Mutating a nanobody against a Gloeocapsopsis zinc/iron-chelating domain-containing protein

This mostly helical site mixes acidic side chains with aromatic and aliphatic ones. A binder has to cover the greasy parts without stranding charges that would rather stay in water. The target is a zinc/iron-chelating domain-containing protein from Gloeocapsopsis, possibly just one domain of it. Every structure and effect here is computed rather than measured.

Target sequence: MATWHCVKQCGACCNLDPADRPDIEDYLSPAELELYFSMVGENGWCINYDRVTRECRIYPDRPRFCRVEPAIFQEMYSIFPEELNDFAIECCQQQISGVYGDRSLEMLRFEQATKD

Starting nanobody: DVQLVESGGGVVQPGGSLRLSCVASGYPVRSFVMGWYRQAPGKEREKVAHIKPGGDTDYADSAKGRFTISRDESKNTVYLQMNSLRPEDTAAYYCRASDYGGRFQYWGQGTLVTVSS

Predicted structure:
């Protein structure tokens, strides 16, 4: 029923706080891990996150680990293409909940955007 | 929501073996970094073994050569086969699932392993 979309001005995936991702090295190659840590800015927010527009400054050129795409999720999480939609929704809900809270405006916007 | 239930702990003599199980619900175990951790009384919780979504495994130095982590996707279960057990392996053993690039952690309630003569 629900269909995954990347919601503009959400920003949840741009919170890269390493304290909240203790197992990140198990998901990234050494080169990607180096890139990931280079992107971590003040208070865990990605250096490419624009606080005023609430968007990623490099959105079209995001690293692999910032994109929701069938091949990437299959490689990183062993998720089959037919499982991607539900898995991506769950991942985003968990991320939004962790960054903004279950009752946040960001969660409401995400849930509305994913409705049929 | 992800839930993890461990089993298989018990009392065993040094040199013995145990097989721990962790049954997961909610999502496929293949999609998480699944792991076993342990905590002895008065000590910090420490990593024992991990298995990644792609199947690669990693072990703490204390477990290498004696313990094997594996999974059975048809039963959505992760195992820890523990051989050549020693008294210092005595601990509560916890199953852990790490989701979405390591951001969220799920833990079981633990299963007790006691190695004593």
């Amino acid at each position: 029923m629900a269909t995954w979309h990347c919601v503009k001005q959400c920003g949840a995936c741009c919170n890269l706080d390493p304290a909240d991702r203790p197992d990140i090295e198990d998901y990234l190659s050494p080169a990607e891990l180096e890139l990931y840590f280079s992107m971590v800015g003040e208070n865990g927010w990605c250096i490419n996150y624009d606080r005023v527009t609430r968007e990623c400054r490099i959105y079209p050129d995001r690293p692999r680990f910032c994109r929701v795409e069938p091949a990437i999720f299959q490689e990183m999480y062993s998720i089959f293409p037919e499982e991607l939609n539900d898995f991506a929704i769950e991942c985003c809900q968990q991320q939004i909940s962790g960054v903004y809270g279950d009752r946040s405006l960001e969660m409401l916007r995400f849930e509305q955007a994913t409705k049929d | 929501d992800v839930q993890l239930v461990e089993s298989g702990g018990g009392v065993v003599q040094p040199g013995g073996s145990l097989r721990l199980s962790c049954v997961a619900s909610g999502y496929p175990v293949r999609s998480f970094v699944m792991g076993w951790y342990r905590q002895a009384p008065g000590k910090e919780r420490e990593k024992v073994a991990h298995i990644k979504p792609g199947g690669d495994t990693d072990y703490a130095d204390s477990a290498k050569g004696r313990f094997t982590i594996s999974r059975d996707e048809s039963k959505n279960t992760v195992y820890l086969q523990m051989n050549s057990l020693r008294p210092e392996d005595t601990a509560a053993y916890y199953c852990r699932a790490s989701d979405y690039g390591g951001r969220f952690q799920y833990w079981g309630q633990g299963t007790l392993v006691t190695v004593s003569s």

Numbering is sequential along each chain, not an antibody scheme. Mutations are always in the binder, and each mutant is compared with the template, meaning the best design so far.

We begin with P to I at position 53 in CDR2, plus D to F at 99 and G to N at 101 in CDR3. The starting design has no reliable pose, so the old contacts are unknown. One would expect this mutant to bind more tightly, and it becomes the template. I53 rests on target Y27, F99 nestles among target Y27, Y77, F87 and C91, and N101 hydrogen bonds to target Q95. Trading a carboxylate for a ring plausibly suits this aromatic patch, but the credit is shared.

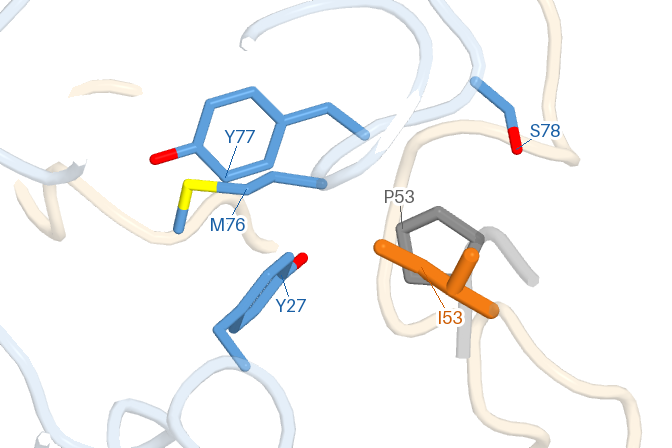
P to I at 53 near target Y27 and Y77, with the old side chain gray, the new one orange and target residues blue. Each close-up shows one of several predicted models, with close polar atoms joined by dashes; some don't hold up in repeat predictions, and the text doesn't count them.

Next come R to K at position 30, I to G at 53 and S to Y at 98. R30, in CDR1, forms a salt bridge with target E83, hydrogen bonds to the target S78 backbone and lies against target F80. I53 covers target Y27, and S98 hydrogen bonds to target D23 and Y27. In a word, the prediction is worse, and by a lot. No dependable pose remains, so any of the three could be responsible.

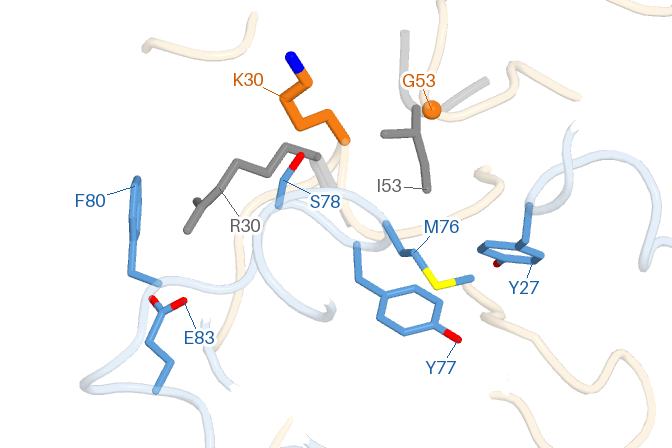
R to K at 30 and I to G at 53, with target Y27, S78, F80 and E83.

Now take F to Y at position 99, N to L at 101 and G to Y at 102. F99 occupies the aromatic patch, N101 bonds to target Q95, and G102 pairs backbones with target D20. Upon these mutations, the complex is predicted to form less readily. The pose becomes uncertain; a buried hydroxyl, a lost amide or crowding could each explain it.

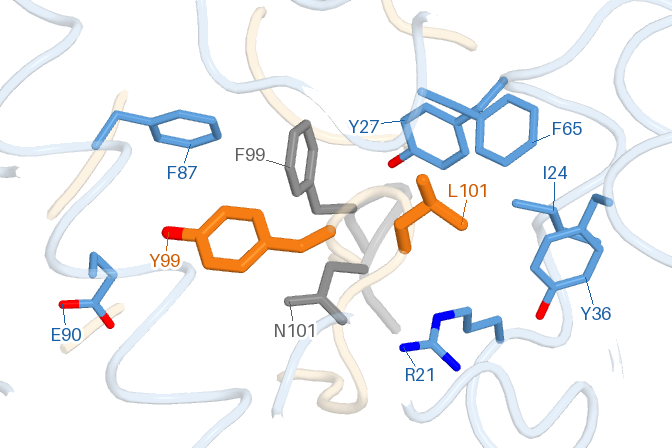
F to Y at 99 and N to L at 101, with target R21, I24, Y27 and F87.

Another mutant combines R to K at position 30, S to M at 31 and R to K at 103. R30 holds target E83, S31 bonds to the backbone of target Y77 and S78, and R103 pairs with target D20. Note that this set is expected to weaken the complex greatly. No clear pose emerges. Lysine keeps the charge but lacks arginine's flat, multi-donor head, which may matter, though the methionine confounds things.

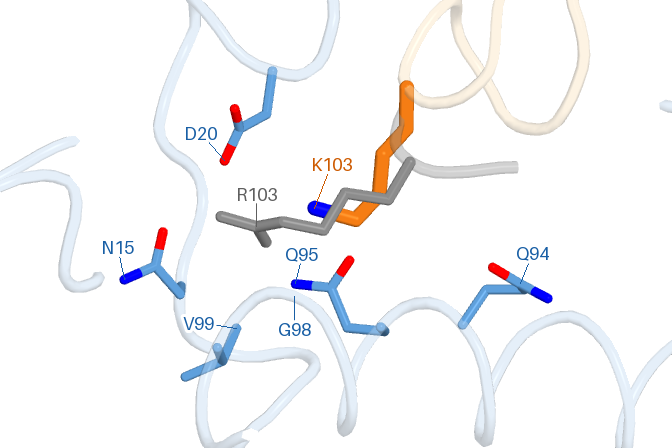
R to K at 103, with target D20, Q94 and Q95.

S to I at position 98 replaces the hydroxyl that bonds to target D23. The takeaway is that predicted binding deteriorates sharply. This mutation alone leaves no trustworthy pose, suggesting that a small polar residue fits beside the carboxylate where a branched hydrocarbon cannot.

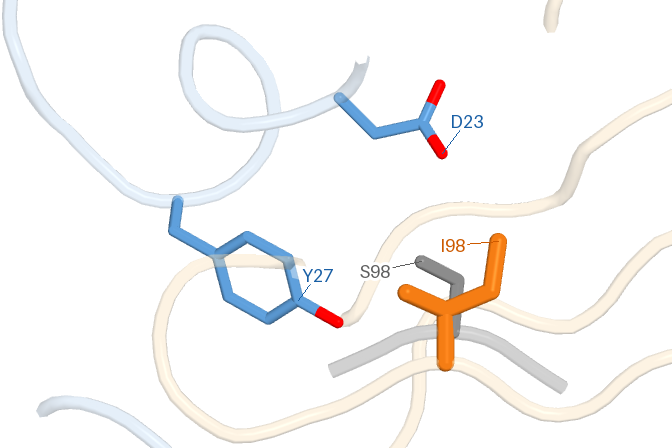
S to I at 98, with target D23 and Y27.

S to I at position 31 replaces a serine that bonds to the target backbone and touches target I79. For this mutant, the modelled interface binds better, so it becomes the template. I31 leans on target I79, while binder Y100 gains contact with target F87 and C91. Nonpolar packing apparently outweighs the lost hydrogen bonding.

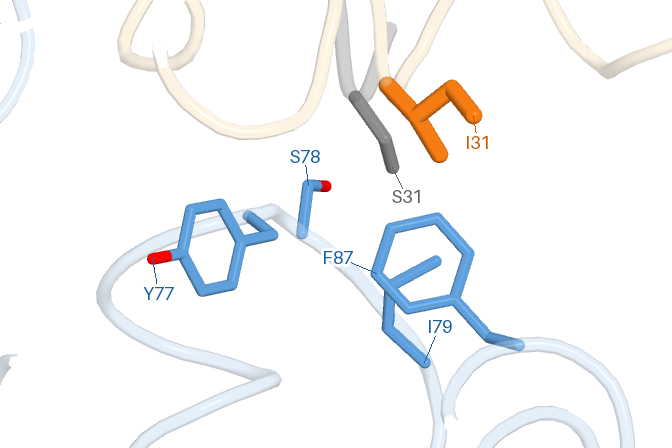
S to I at 31, with target Y77, S78, I79 and F87.

Then come P to G at position 28, Q to E at 105 and Y to R at 106. Q105 grazes target P22, and the others make no lasting contact. One would expect binding to be about as tight as before, and the template stays. None of the new residues engages the target steadily, which probably explains the indifference.

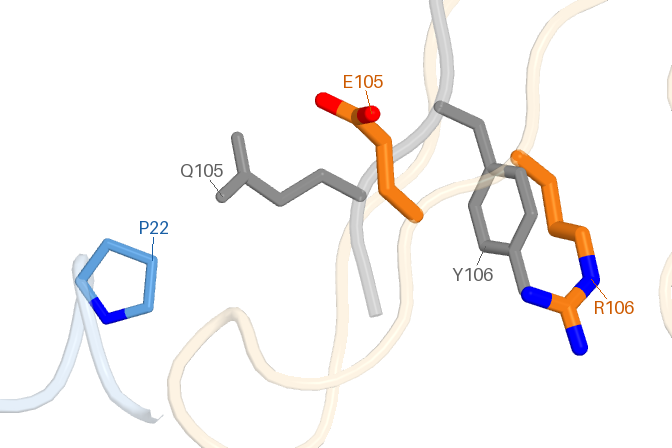
Q to E at 105 and Y to R at 106, with target P22.

Consider R to H at position 30, I to T at 53 and F to H at 99. R30 still pairs with target E83, I53 touches target Y27 and Y77, and F99 touches target F87. I'd sum up the prediction as much worse. The pose is no longer convincing, perhaps because a salt bridge partner and nonpolar surface disappear together.

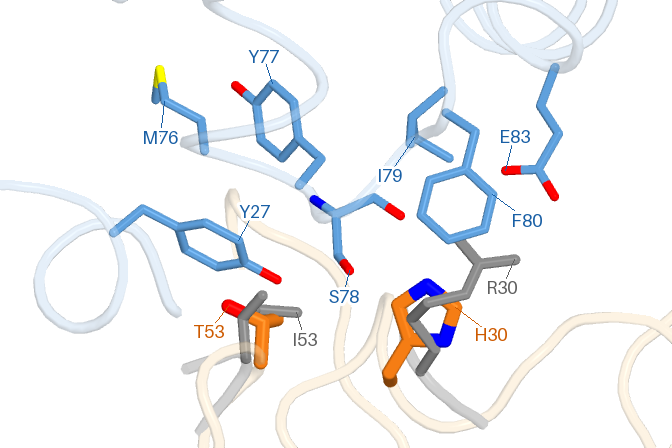
R to H at 30 and I to T at 53, laid onto the template's pose, with target Y27, Y77 and E83.

Y to F at position 27 removes the hydroxyl from a binder residue that only brushes target E90. Upon this mutation, the modelled complex forms less readily. F27 finds no steady partner, and binder N101 loses backbone bonds to target D23 and I24. The effect may be indirect; local contacts don't explain it.

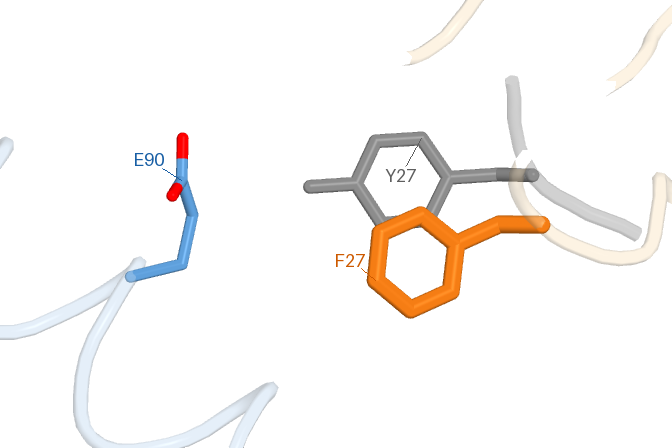
Y to F at binder position 27, with target E90.

The next mutant has S to I at position 98, F to L at 99 and G to F at 102. S98 bonds to target D23, F99 meets target F87, and G102 skims target D20, P22, D23 and Y27. Expect a far weaker complex. No pose is dependable, and since isoleucine at 98 did that alone, we learn little about the others.

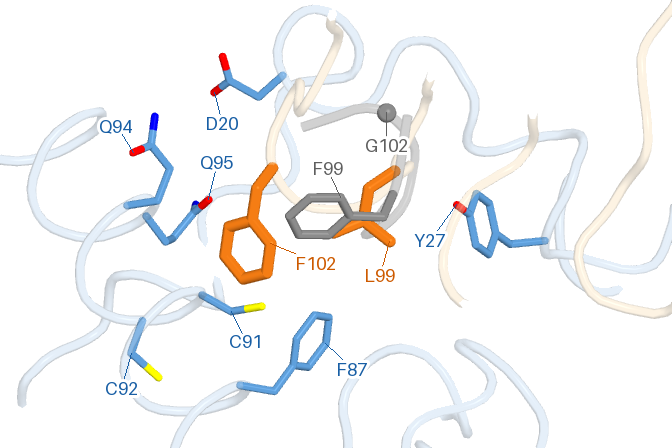
G to F at 102 and F to L at 99, laid onto the template's pose, with target D20, Y27 and F87.

Now try Y to V at position 100, G to Y at 102 and R to N at 103. Y100 lies among target F73, Y77, F87 and C91, G102 makes only glancing contact, and R103 pairs with target D20 and bonds to target Q94 and Q95. The upshot is that predicted binding deteriorates badly. V100 instead touches target I24, Y27 and Y77, Y102 meets target C91, and N103 merely rests on target D20. Losing both ring and salt bridge probably contributes.

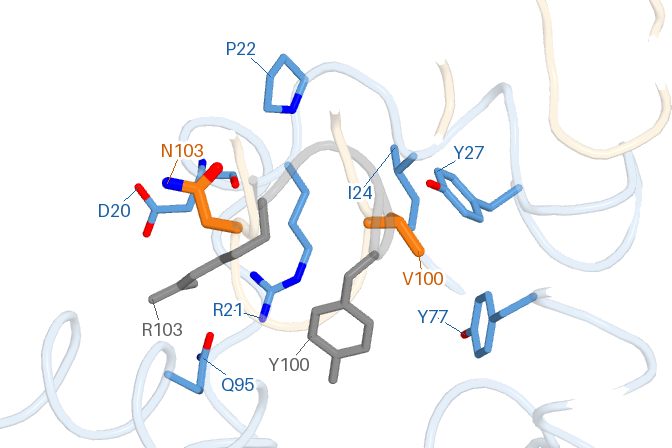
Y to V at 100 and R to N at 103, with target D20, I24, Y27, Y77 and Q95.

G to E at position 102 adds a side chain where glycine passes close to target D20 and D23. For this mutant, the computed interface binds far worse. E102 gains a backbone bond to target D20 but puts like charges together, and binder Y100 loses target F87 and C91. Repulsion is plausible, though the earlier aromatic replacements leave open that bulk matters too.

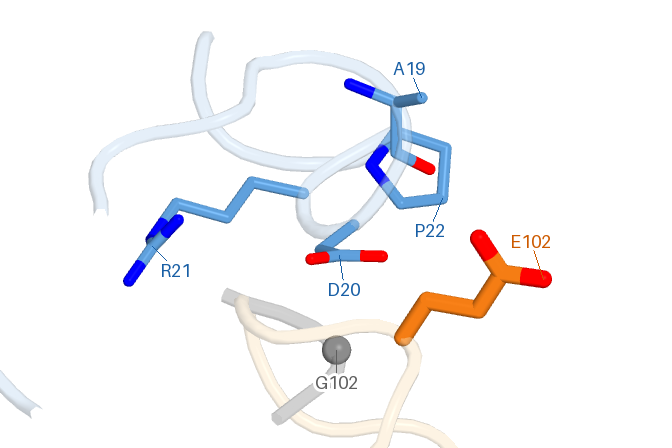
G to E at 102, the old binder laid onto the new pose, with target D20, R21 and P22.

Next are P to G at position 28, V to T at 33 and Y to R at 106. Only V33 has a steady partner, target Y27. One would expect tighter binding from this mutant, which becomes the template. None of the new residues holds the target, but binder Y27 now lies against target I79, E83 and F87. CDR1 may settle differently. The mutations at 28 and 106 were neutral alongside glutamate at 105, which hints at T33 without isolating it.

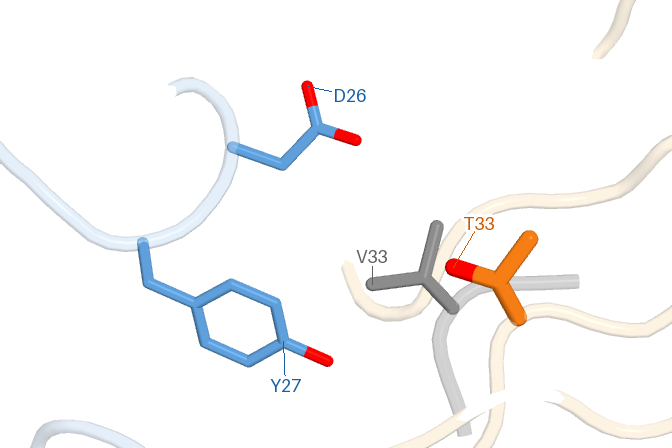
V to T at 33, with target D26 and Y27.

Y to M at position 100 replaces the ring set among target F73, Y77, F87 and C91. My verdict on the prediction is much worse. Of these, M100 keeps only C91. Like valine earlier, it is hydrophobic but seemingly lacks the breadth to span the patch.

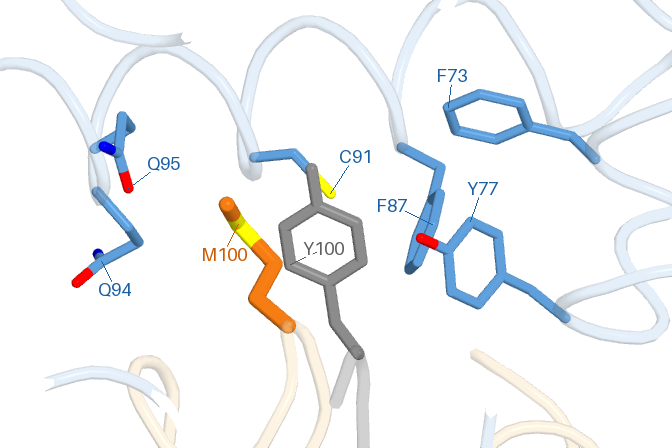
Y to M at 100, with target F73, Y77, F87 and C91.

Take N to L at position 101, G to S at 102 and R to A at 103. N101 bonds to target Y77 and the target D23 backbone, G102 skims target D23, and R103 pairs with target D20. Upon these mutations, the complex is predicted to form far less readily. The pose shifts, L101 makes only faint contacts, and A103 cannot form a salt bridge. S102 bonds to the target C91 backbone, apparently too little compensation.

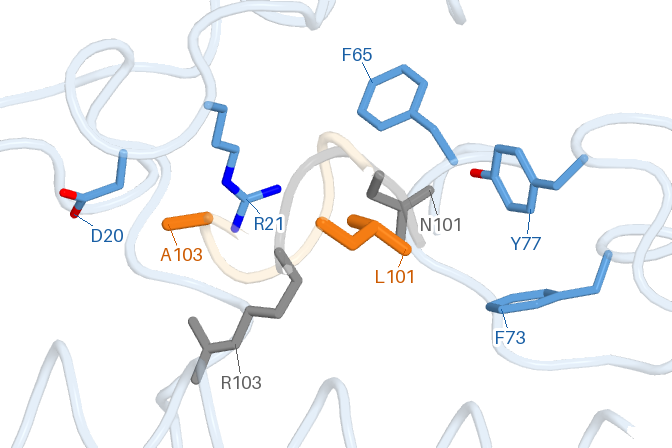
N to L at 101 and R to A at 103, the old binder laid onto the new pose, with target D20, R21 and Y77.

R to T at position 30 replaces the arginine spanning target S78, F80 and E83. Note that this is expected to weaken the complex severely. No reliable pose survives. With lysine and histidine also appearing only in poorer mutants, I infer that arginine's reach, charge and flat head matter together.

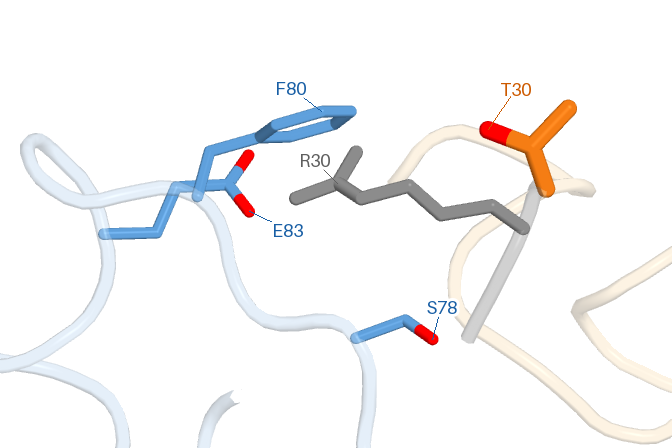
R to T at 30, with target S78, F80 and E83.

Then there is I to F at position 53, G to W at 102 and R to F at 103. I53 touches target Y27, G102 grazes target P22 and D23, and R103 pairs with target D20. The takeaway is that predicted binding deteriorates steeply. F53 spreads onto target D26, M76 and Y77, W102 bonds to target D23, and F103 covers target D20, Q94, Q95 and G98. However, R103's salt bridge is gone, as is binder K52's with target D26. Extra packing seemingly cannot replace them.

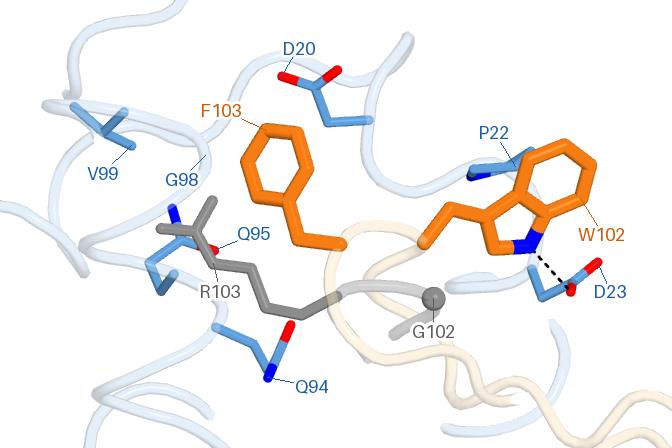
R to F at 103 and G to W at 102, the old binder laid onto the new pose, with target D20, P22, D23 and Q95.

The best design overall carries G28, I31, T33, I53, F99, N101 and R106. It is predicted to bind far better than the start, though confidence in its interface is only moderate.

Final nanobody: DVQLVESGGGVVQPGGSLRLSCVASGYGVRIFTMGWYRQAPGKEREKVAHIKIGGDTDYADSAKGRFTISRDESKNTVYLQMNSLRPEDTAAYYCRASFYNGRFQRWGQGTLVTVSS

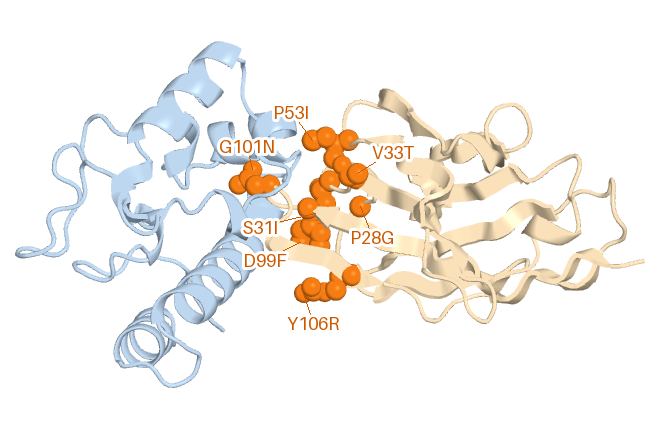
The final complex, with the target pale blue, the binder pale orange and side chains that differ from the start as orange spheres.

The predictions favor a nonpolar center with polar anchors around it. The binder wants a broad aromatic at 100 against target F73, Y77, F87 and C91, and isoleucine at 31 against target I79. Its F99 on target F87 and I53 on target Y27 fit that pattern, though neither is tested alone. Tyrosine is preferred to phenylalanine at binder position 27.

Around that center, they favor arginine at 30 for target E83 and a small hydroxyl at 98 for target D23. Less directly, they support arginine at 103 for target D20, asparagine at 101 for target Y77 and lysine at 52 for target D26. Keep glycine at 102, since every mutant replacing it fares worse, and avoid putting acid beside target D20 or trading the polar anchors for hydrophobic bulk.